Side-chain changes in a minibinder against an HTH arsR-type domain-containing protein

Target sequence: MPDPSPEQPLYEIKANLFKALAHPARIRVLEILSTNGEPTAVSELLTATELEPTLLSQHLGVLKRHHVVTGNRTGNAVFYELAHPKISDLLVIARTFLIDTLGAQREQFDAISSLPPVTPR

Starting binder sequence: SALEGLELLLGIEDVTDPAEARARIREYSPEEQELLERYIERVLEQAEPGDDPDVNDQFRFLLRAVREVRQ

Here is the predicted structure of the unmutated complex.
């Protein structure tokens, strides 16, 4: 569901948000955008994610359709950023939850979780 | 190049009005329009069947708009 209606229950809208986030490549894109904290060129996203360009097109399409990111063109370049700073907070909460509850190997999660620590901000 | 195709597509990816899409595509050069058409075709060829079908419907819409401008 790309655009929620005013009559749609909030739990359905939240489910669609989480559906849009539910892909490792989309999480990686969001982590890069969150870390940069400013509009990021699509060429940088390609390099950082190492995704095929056509797959990146599809993933950015999903994120934009669900209002998780916004894209803007300046000249010939396209830039993306988080649609709202709360998206960054959500990613941090998810990381903290995983650290606290799964007891997962710290090395594995540290390698995957490049976002800033929860505490310093 | 693939980056050029990506940037051309993402510059118009959220346009939903057919007349607006054609107007935006007309601002690209004929070479850019050809690259955009081929790039969208590749995106759709590589689309995974169970992923977000609305995104692929949007890409099909844009492909039609490019083809209309180019004929």
């Amino acid at each position: 569901m790309p655009d929620p209606s005013p009559e749609q229950p909030l739990y359905e809208i939240k489910a669609n948000l989480f559906k849009a986030l539910a892909h490792p490549a989309r999480i990686r894109v969001l982590e890069i955008l969150s870390t940069n904290g400013e509009p990021t060129a699509v060429s940088e996203l390609l390099t950082a994610t190492e995704l095929e360009p056509t797959l990146l097109s599809q993933h950015l399409g999903v994120l934009k359709r669900h209002h998780v990111v916004t894209g803007n063109r300046t000249g010939n370049a396209v830039f993306y950023e988080l649609a709202h700073p709360k998206i960054s907070d959500l990613l941090v909460i998810a990381r903290t939850f995983l650290i606290d509850t799964l007891g997962a190997q710290r090395e594995q999660f540290d390698a995957i979780s490049s976002l800033p620590p929860v505490t310093p901000r | 190049s693939a980056l050029e195709g990506l940037e051309l597509l993402l510059g118009i990816e959220d346009v939903t009005d057919p007349a607006e899409a054609r107007a935006r595509i007309r601002e690209y050069s004929p070479e850019e329009q050809e690259l955009l058409e081929r790039y969208i075709e590749r995106v759709l060829e590589q689309a995974e069947p169970g992923d977000d079908p609305d995104v692929n419907d949007q890409f099909r819409f844009l492909l039609r708009a490019v083809r209309e401008v180019r004929q």

All structures and binding outcomes below were computed rather than measured.

1. What p.Glu7Asn/p.Leu10Thr/p.Val43Gln/p.Asp54Tyr did to predicted binding was weaken it greatly. In the starting binder, Leu10 lay against target Val42 and Val78, Val43 against target Thr54 and Gln58, and Asp54 formed a salt bridge with target Arg65. The variant could not be placed reliably, so no single change could be blamed, and the starting design remained the current lead.

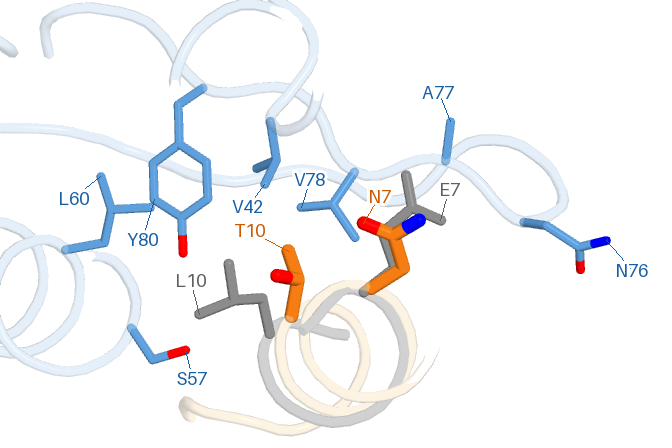
Changes p.Leu10Thr/p.Glu7Asn overlaid on the earlier pose near target Val42 and Val78, with old side chains gray, new ones orange and target residues blue. These views use one predicted model apiece and draw its polar contacts as dashes; the description keeps to bonds found in a majority of the models.

2. With p.Leu6Gln/p.Glu13Pro/p.Asp52His/p.Val55Ala, modelled binding worsened. Leu6, in the binder's first helix, had covered target Val42, Leu46 and Ser57; glutamine hydrogen-bonded to Ser57 and the Pro53 backbone but left Leu46. Binder Ala55 lost target Gly61, and the salt bridge from binder Asp14 to target Lys64 disappeared. New polar bonds, including those of binder His52, apparently did not offset these losses.

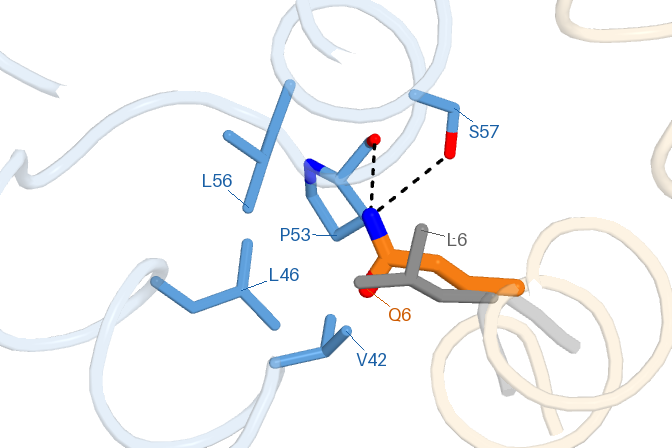
Change p.Leu6Gln beside target Val42, Leu46, Pro53 and Ser57.

3. When p.Leu6Met was tried, predicted binding rose sharply. Methionine kept the contacts with target Val42, Leu46 and Ser57 and added Pro53 and Leu56. Its longer, flexible side chain probably filled this largely hydrophobic patch more completely than branched leucine. The variant became the current lead.

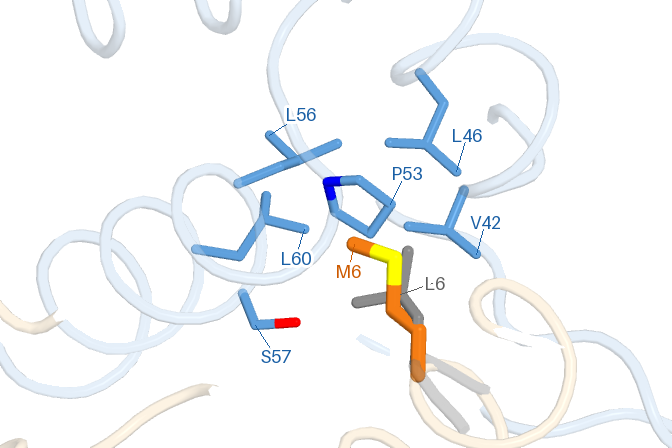
Change p.Leu6Met among target Val42, Leu46, Pro53, Leu56 and Ser57.

4. Through p.Leu10Met/p.Glu13Asp/p.Tyr39Phe/p.Val55Met, the binder's computed affinity fell. Binder Met10 reached further, to target Val42 and Leu60, Met55 added target Arg65, and Asp13 paired with target Lys64. However, Phe39 could not make tyrosine's hydrogen bonds, and binder Tyr28 lost its bond to target Arg73. The contacts did not single out a cause.

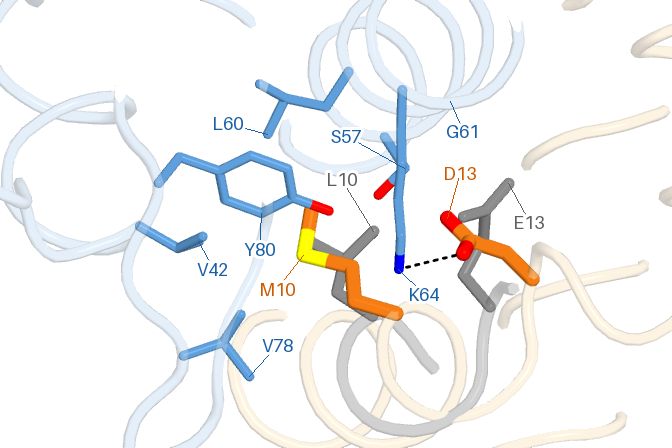
Changes p.Leu10Met/p.Glu13Asp near target Val42, Leu60, Lys64 and Val78.

5. Introducing p.Ala2Gly/p.Glu7Asp/p.Gln46Met/p.Asp52Phe lowered predicted binding substantially. Binder Phe52, in a loop, spread over target Lys19, Ala20 and Arg26 but gave up aspartate's hydrogen bond to His66. Met46 likewise lost the bond to target Thr54, Gly2 only grazed target Pro53, and Asp7 left target Val42 and Val78. Lost polar bonds and looser packing along the first helix may both have contributed.

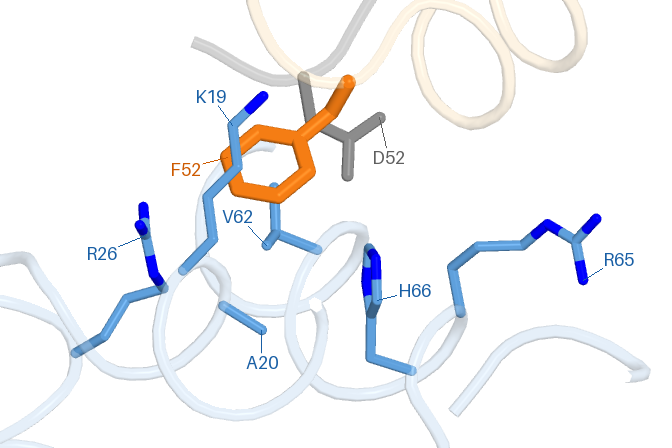
Change p.Asp52Phe beside target Lys19, Arg26, Val62 and His66.

6. The p.Ala2Glu/p.Glu7Asn/p.Gly11Ala/p.Asp54Tyr variant was predicted to bind more strongly than the current lead, and replaced it. Binder Asn7 touched target Ala77 and hydrogen-bonded to the backbone of Val78, a strand residue, as suits a short amide. Ala11 settled against target Arg73, Glu2 stayed on target Pro53, and Tyr54 lay along target Arg65 without the former salt bridge. Credit could not be divided, but Asn7 and Tyr54, both present in variant 1, were evidently acceptable in this setting.

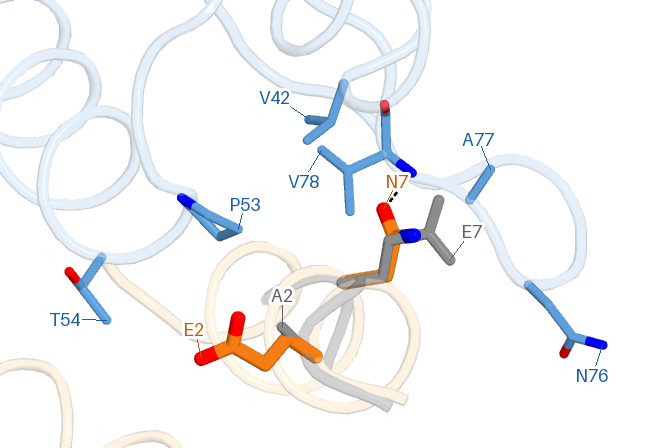
Changes p.Glu7Asn/p.Ala2Glu near target Pro53, Ala77 and Val78.

7. The modelled effect of p.Leu3Ile/p.Ala11Asn/p.Val43Ile/p.Gln46Glu was to weaken binding. Binder Ile3 lost leucine's contact with target Ser43, and Ile43 still touched target Thr54 and Gln58 but lacked the backbone hydrogen bond to Gln58. Asn11 and Glu46 kept their predecessors' partners, so suspicion fell on the two isoleucines, though neither was tested alone.

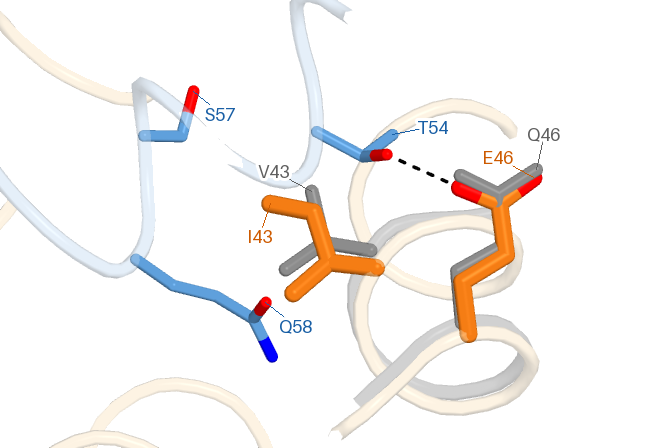
Changes p.Val43Ile/p.Gln46Glu beside target Thr54 and Gln58.

8. For p.Leu3Phe, predicted binding worsened. The ring kept target Ser43 and added Leu46, but binder Asn7 lost contact with target Ala77. The extra bulk may have shifted the first helix slightly, costing more than the added surface gained.

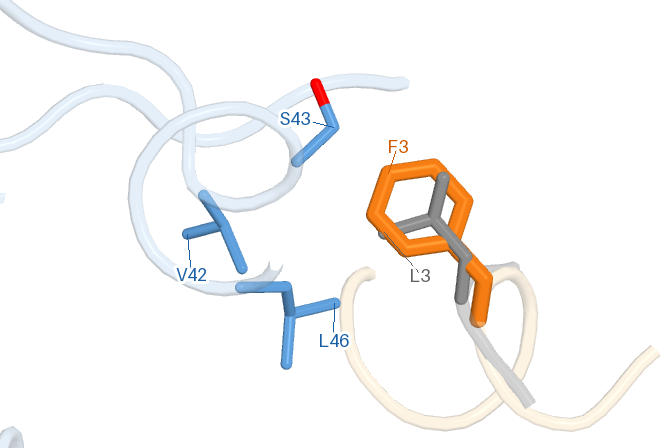
Change p.Leu3Phe beside target Ser43 and Leu46.

9. When p.Leu3Phe/p.Met6Gln/p.Leu10Met/p.Tyr54Lys was tried, modelled binding dropped steeply. Binder Gln6 made the same hydrogen bonds as in variant 2 but abandoned target Leu46 and Leu56, Met10 left target Val42, and Lys54 put a positive charge beside target Arg65. Poorer hydrophobic cover and charge repulsion plausibly compounded the cost already seen with Phe3.

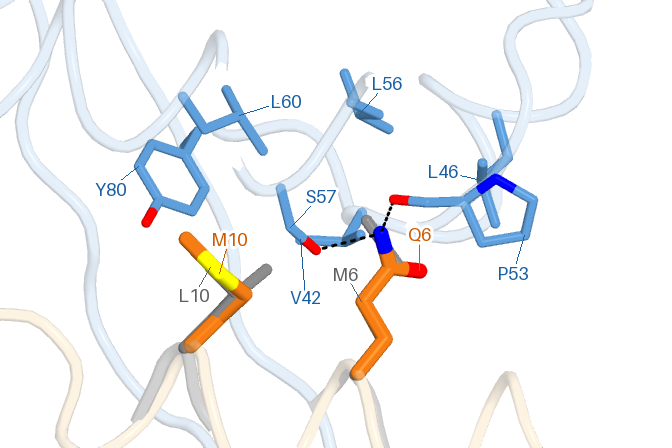
Changes p.Met6Gln/p.Leu10Met near target Val42, Leu46, Leu56 and Leu60.

10. With the binder modified by p.Glu2Val/p.Ala47Glu/p.Val55Ala/p.Asn56Asp, its predicted affinity fell. Val55, in the binder's fourth helix, had rested on target Gly61 and Val62. Alanine reached neither, and binder Asp52 lost its hydrogen bond to target His66. The other changed positions altered their contacts little, making the smaller side chain at 55 a plausible but unproven cause.

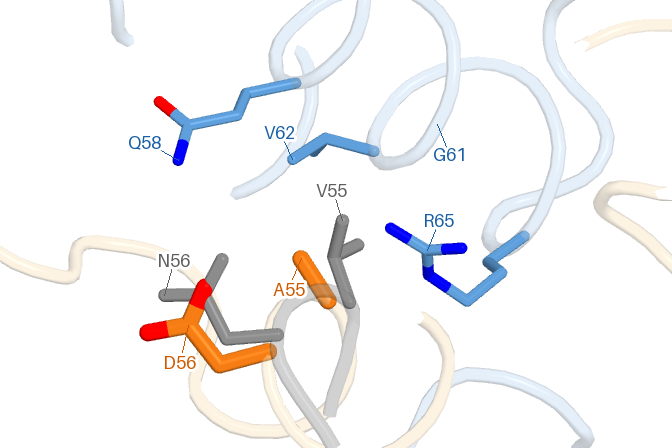
Changes p.Val55Ala/p.Asn56Asp near target Gln58, Gly61, Val62 and Arg65.

11. Introducing p.Asp57Ala left computed binding essentially intact. Neither side chain engaged the target consistently, and a new salt bridge from binder Asp52 to target Arg65 brought no evident benefit. The current lead was kept.

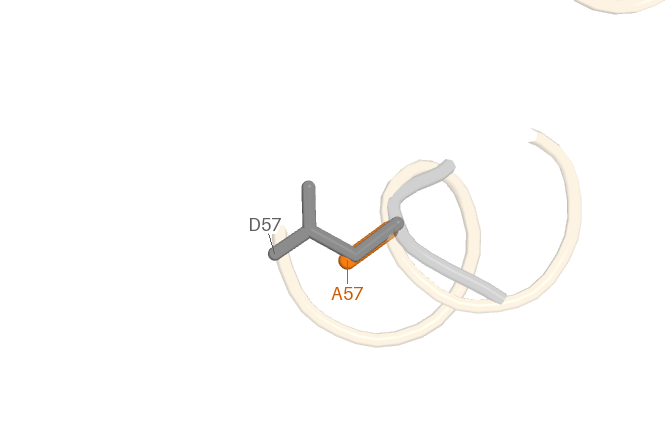
Change p.Asp57Ala, with no target residue close enough to be drawn.

12. The p.Val55Thr variant was expected to bind on a par with the current lead. Threonine retained target Gly61 but not Val62, while binder Glu13 gained a salt bridge to target Arg65. Its valine-like size and branching probably made it an adequate substitute, although it was not adopted.

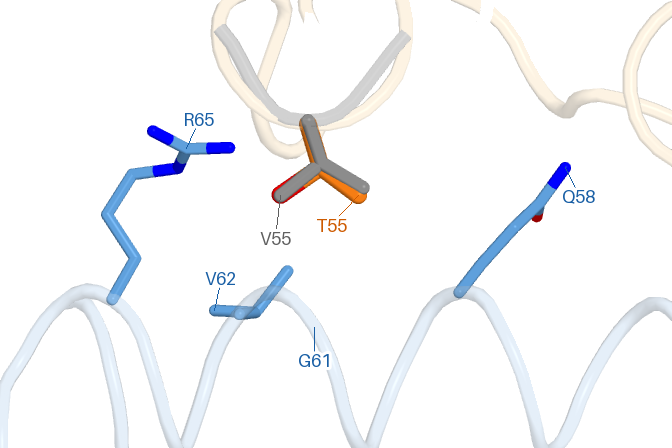
Change p.Val55Thr beside target Gly61 and Val62.

13. What p.Tyr39Phe did to predicted binding was leave it about as it was. Tyr39, in the binder's third helix, had hydrogen-bonded to target Ser57 and the backbones of Pro53 and Thr54; phenylalanine simply rested against all three. The ring thus seemed to matter more than the hydroxyl, and this change alone was unlikely to explain variant 4. Tyrosine was retained.

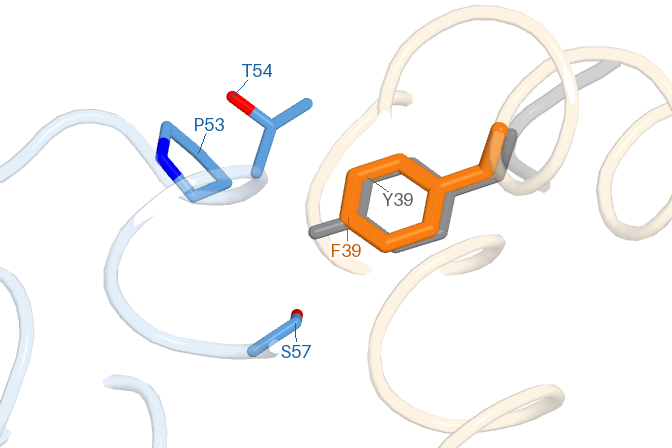
Change p.Tyr39Phe beside target Pro53, Thr54 and Ser57.

14. Under p.Glu2Asp/p.Val43Ser/p.Asn56Asp/p.Phe59Leu, modelled binding worsened. Binder Ser43 traded valine's packing against target Gln58 for another hydrogen bond, and Leu59 met Gln58 with a smaller side chain. Binder Ala11 and Val55 also lost target Arg73 and Gly61, respectively. Reduced nonpolar cover around Gln58 was one possible explanation.

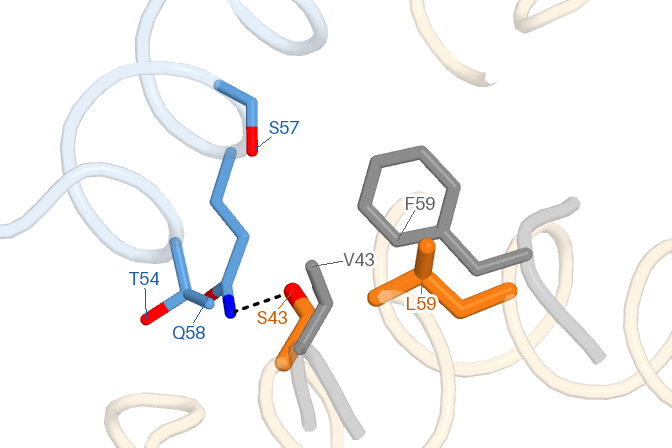
Changes p.Val43Ser/p.Phe59Leu beside target Thr54 and Gln58.

15. When p.Asn7Met was tried, predicted binding dropped sharply. Methionine lay against target Val42 and Val78 but lost Ala77 and the hydrogen bond to the Val78 backbone. Binder Leu3 and Met6 also parted from target Ser43 and Ser57, respectively. This single change suggested that the amide helped seat the first helix in a way that a longer nonpolar chain could not.

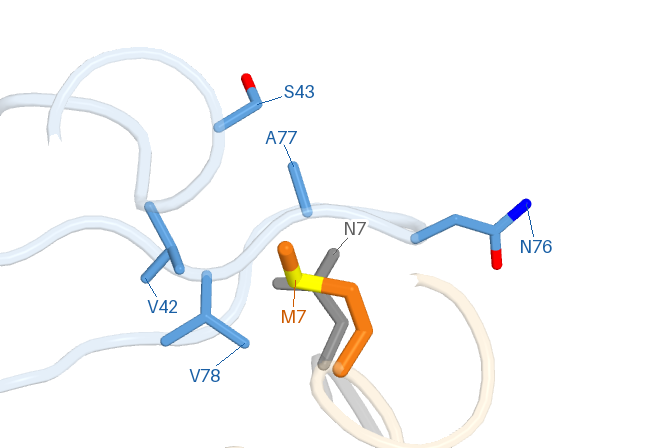
Change p.Asn7Met near target Val42, Ala77 and Val78.

16. Through p.Ile40Leu, the binder's computed affinity held steady. Neither residue at this third-helix position made lasting contact with the target, which fitted the neutral result. The change was not kept.

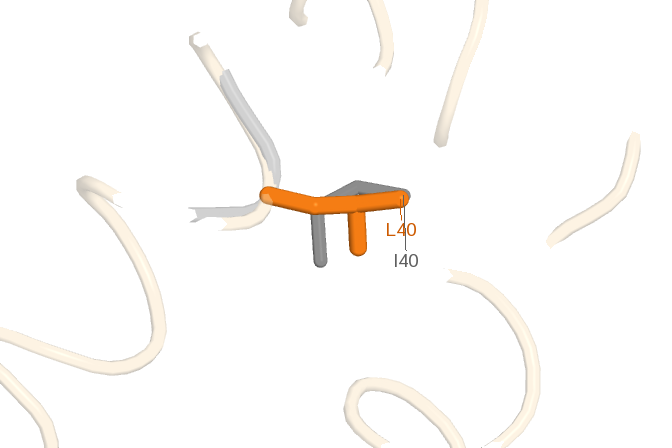
Change p.Ile40Leu, with no target residue near enough to be shown.

17. Introducing p.Asn56Thr left predicted binding much the same. Asparagine had only brushed target Gln58, so little was apparently lost when threonine made no regular contact. The current lead stood.

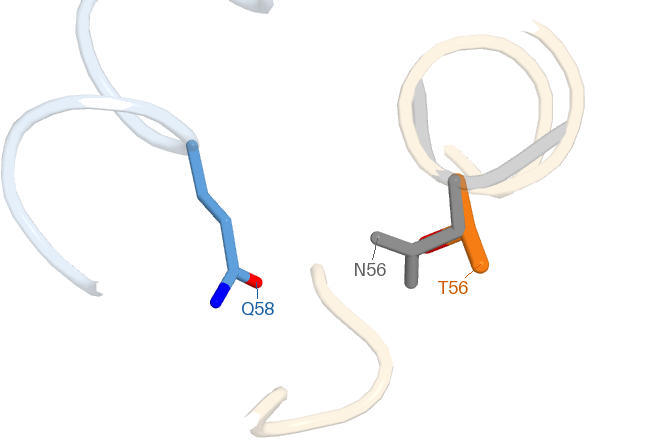
Change p.Asn56Thr near target Gln58.

18. The p.Tyr28Trp/p.Tyr39Gly/p.Gln46Tyr/p.Phe59Trp variant was predicted to bind far more weakly than the current lead. It removed the binder's ring from target Pro53 and Thr54 and enlarged the side chains facing Thr54 and Gln58. Either a cavity or crowding could have been responsible, but no dependable pose emerged to distinguish them.

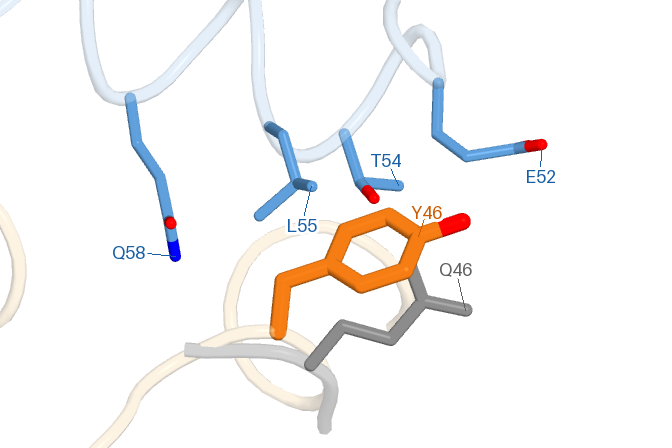
Change p.Gln46Tyr overlaid on the earlier pose near target Glu52, Thr54, Leu55 and Gln58.

19. The modelled effect of p.Gln46Glu on binding was negligible. Glutamate, similar in shape to glutamine, preserved both the packing and the hydrogen bond with target Thr54. This suggested that the loss in variant 7 involved its other changes. Glutamine was retained.

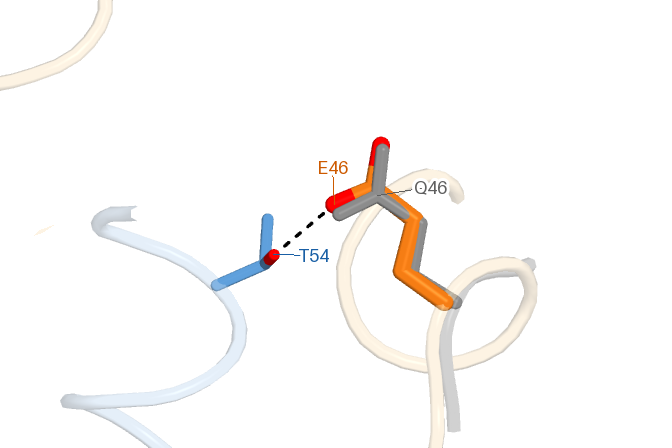
Change p.Gln46Glu beside target Thr54.

The best design overall was variant 6, which carried p.Ala2Glu/p.Leu6Met/p.Glu7Asn/p.Gly11Ala/p.Asp54Tyr relative to the start. It was predicted to bind far better than the starting design, with a confidently modelled interface.

Final binder sequence: SELEGMNLLLAIEDVTDPAEARARIREYSPEEQELLERYIERVLEQAEPGDDPYVNDQFRFLLRAVREVRQ

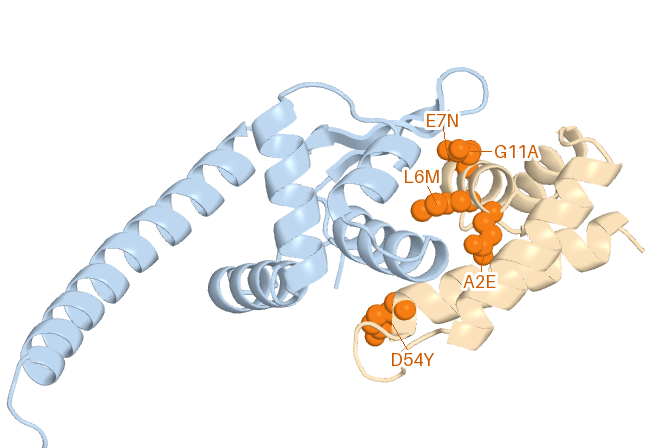
The whole final complex, with the target pale blue, the binder pale orange and side chains differing from the start as orange spheres.

The clearest predicted preferences lay in the binder's first helix. Position 6 favored a long, flexible hydrophobic side chain, methionine, over target Val42, Leu46, Pro53 and Leu56, and position 7 a short amide bonded to the target Val78 backbone. Leucines at 3 and 10 flanked them, against target Ser43 and against Val42 and Val78, respectively.

Elsewhere, the predictions were consistent with an aromatic ring at binder position 39, valine at 43 and glutamine or glutamate at 46, all around target Thr54, and with a valine-sized residue at 55 over target Gly61. The best design also placed Phe59 on target Gln58 and Tyr54 on target Arg65, with Asp14, Asp51 and Asp52 bonded to target Lys64, Arg26 and His66. Binder positions 40, 56 and 57 tolerated the single changes tried.

The predictions argued against phenylalanine at 3 and methionine at 7. Less certainly, because the changes came in groups, they disfavored glutamine at 6, alanine at 55, removal of the ring at 39 and a positive charge beside target Arg65.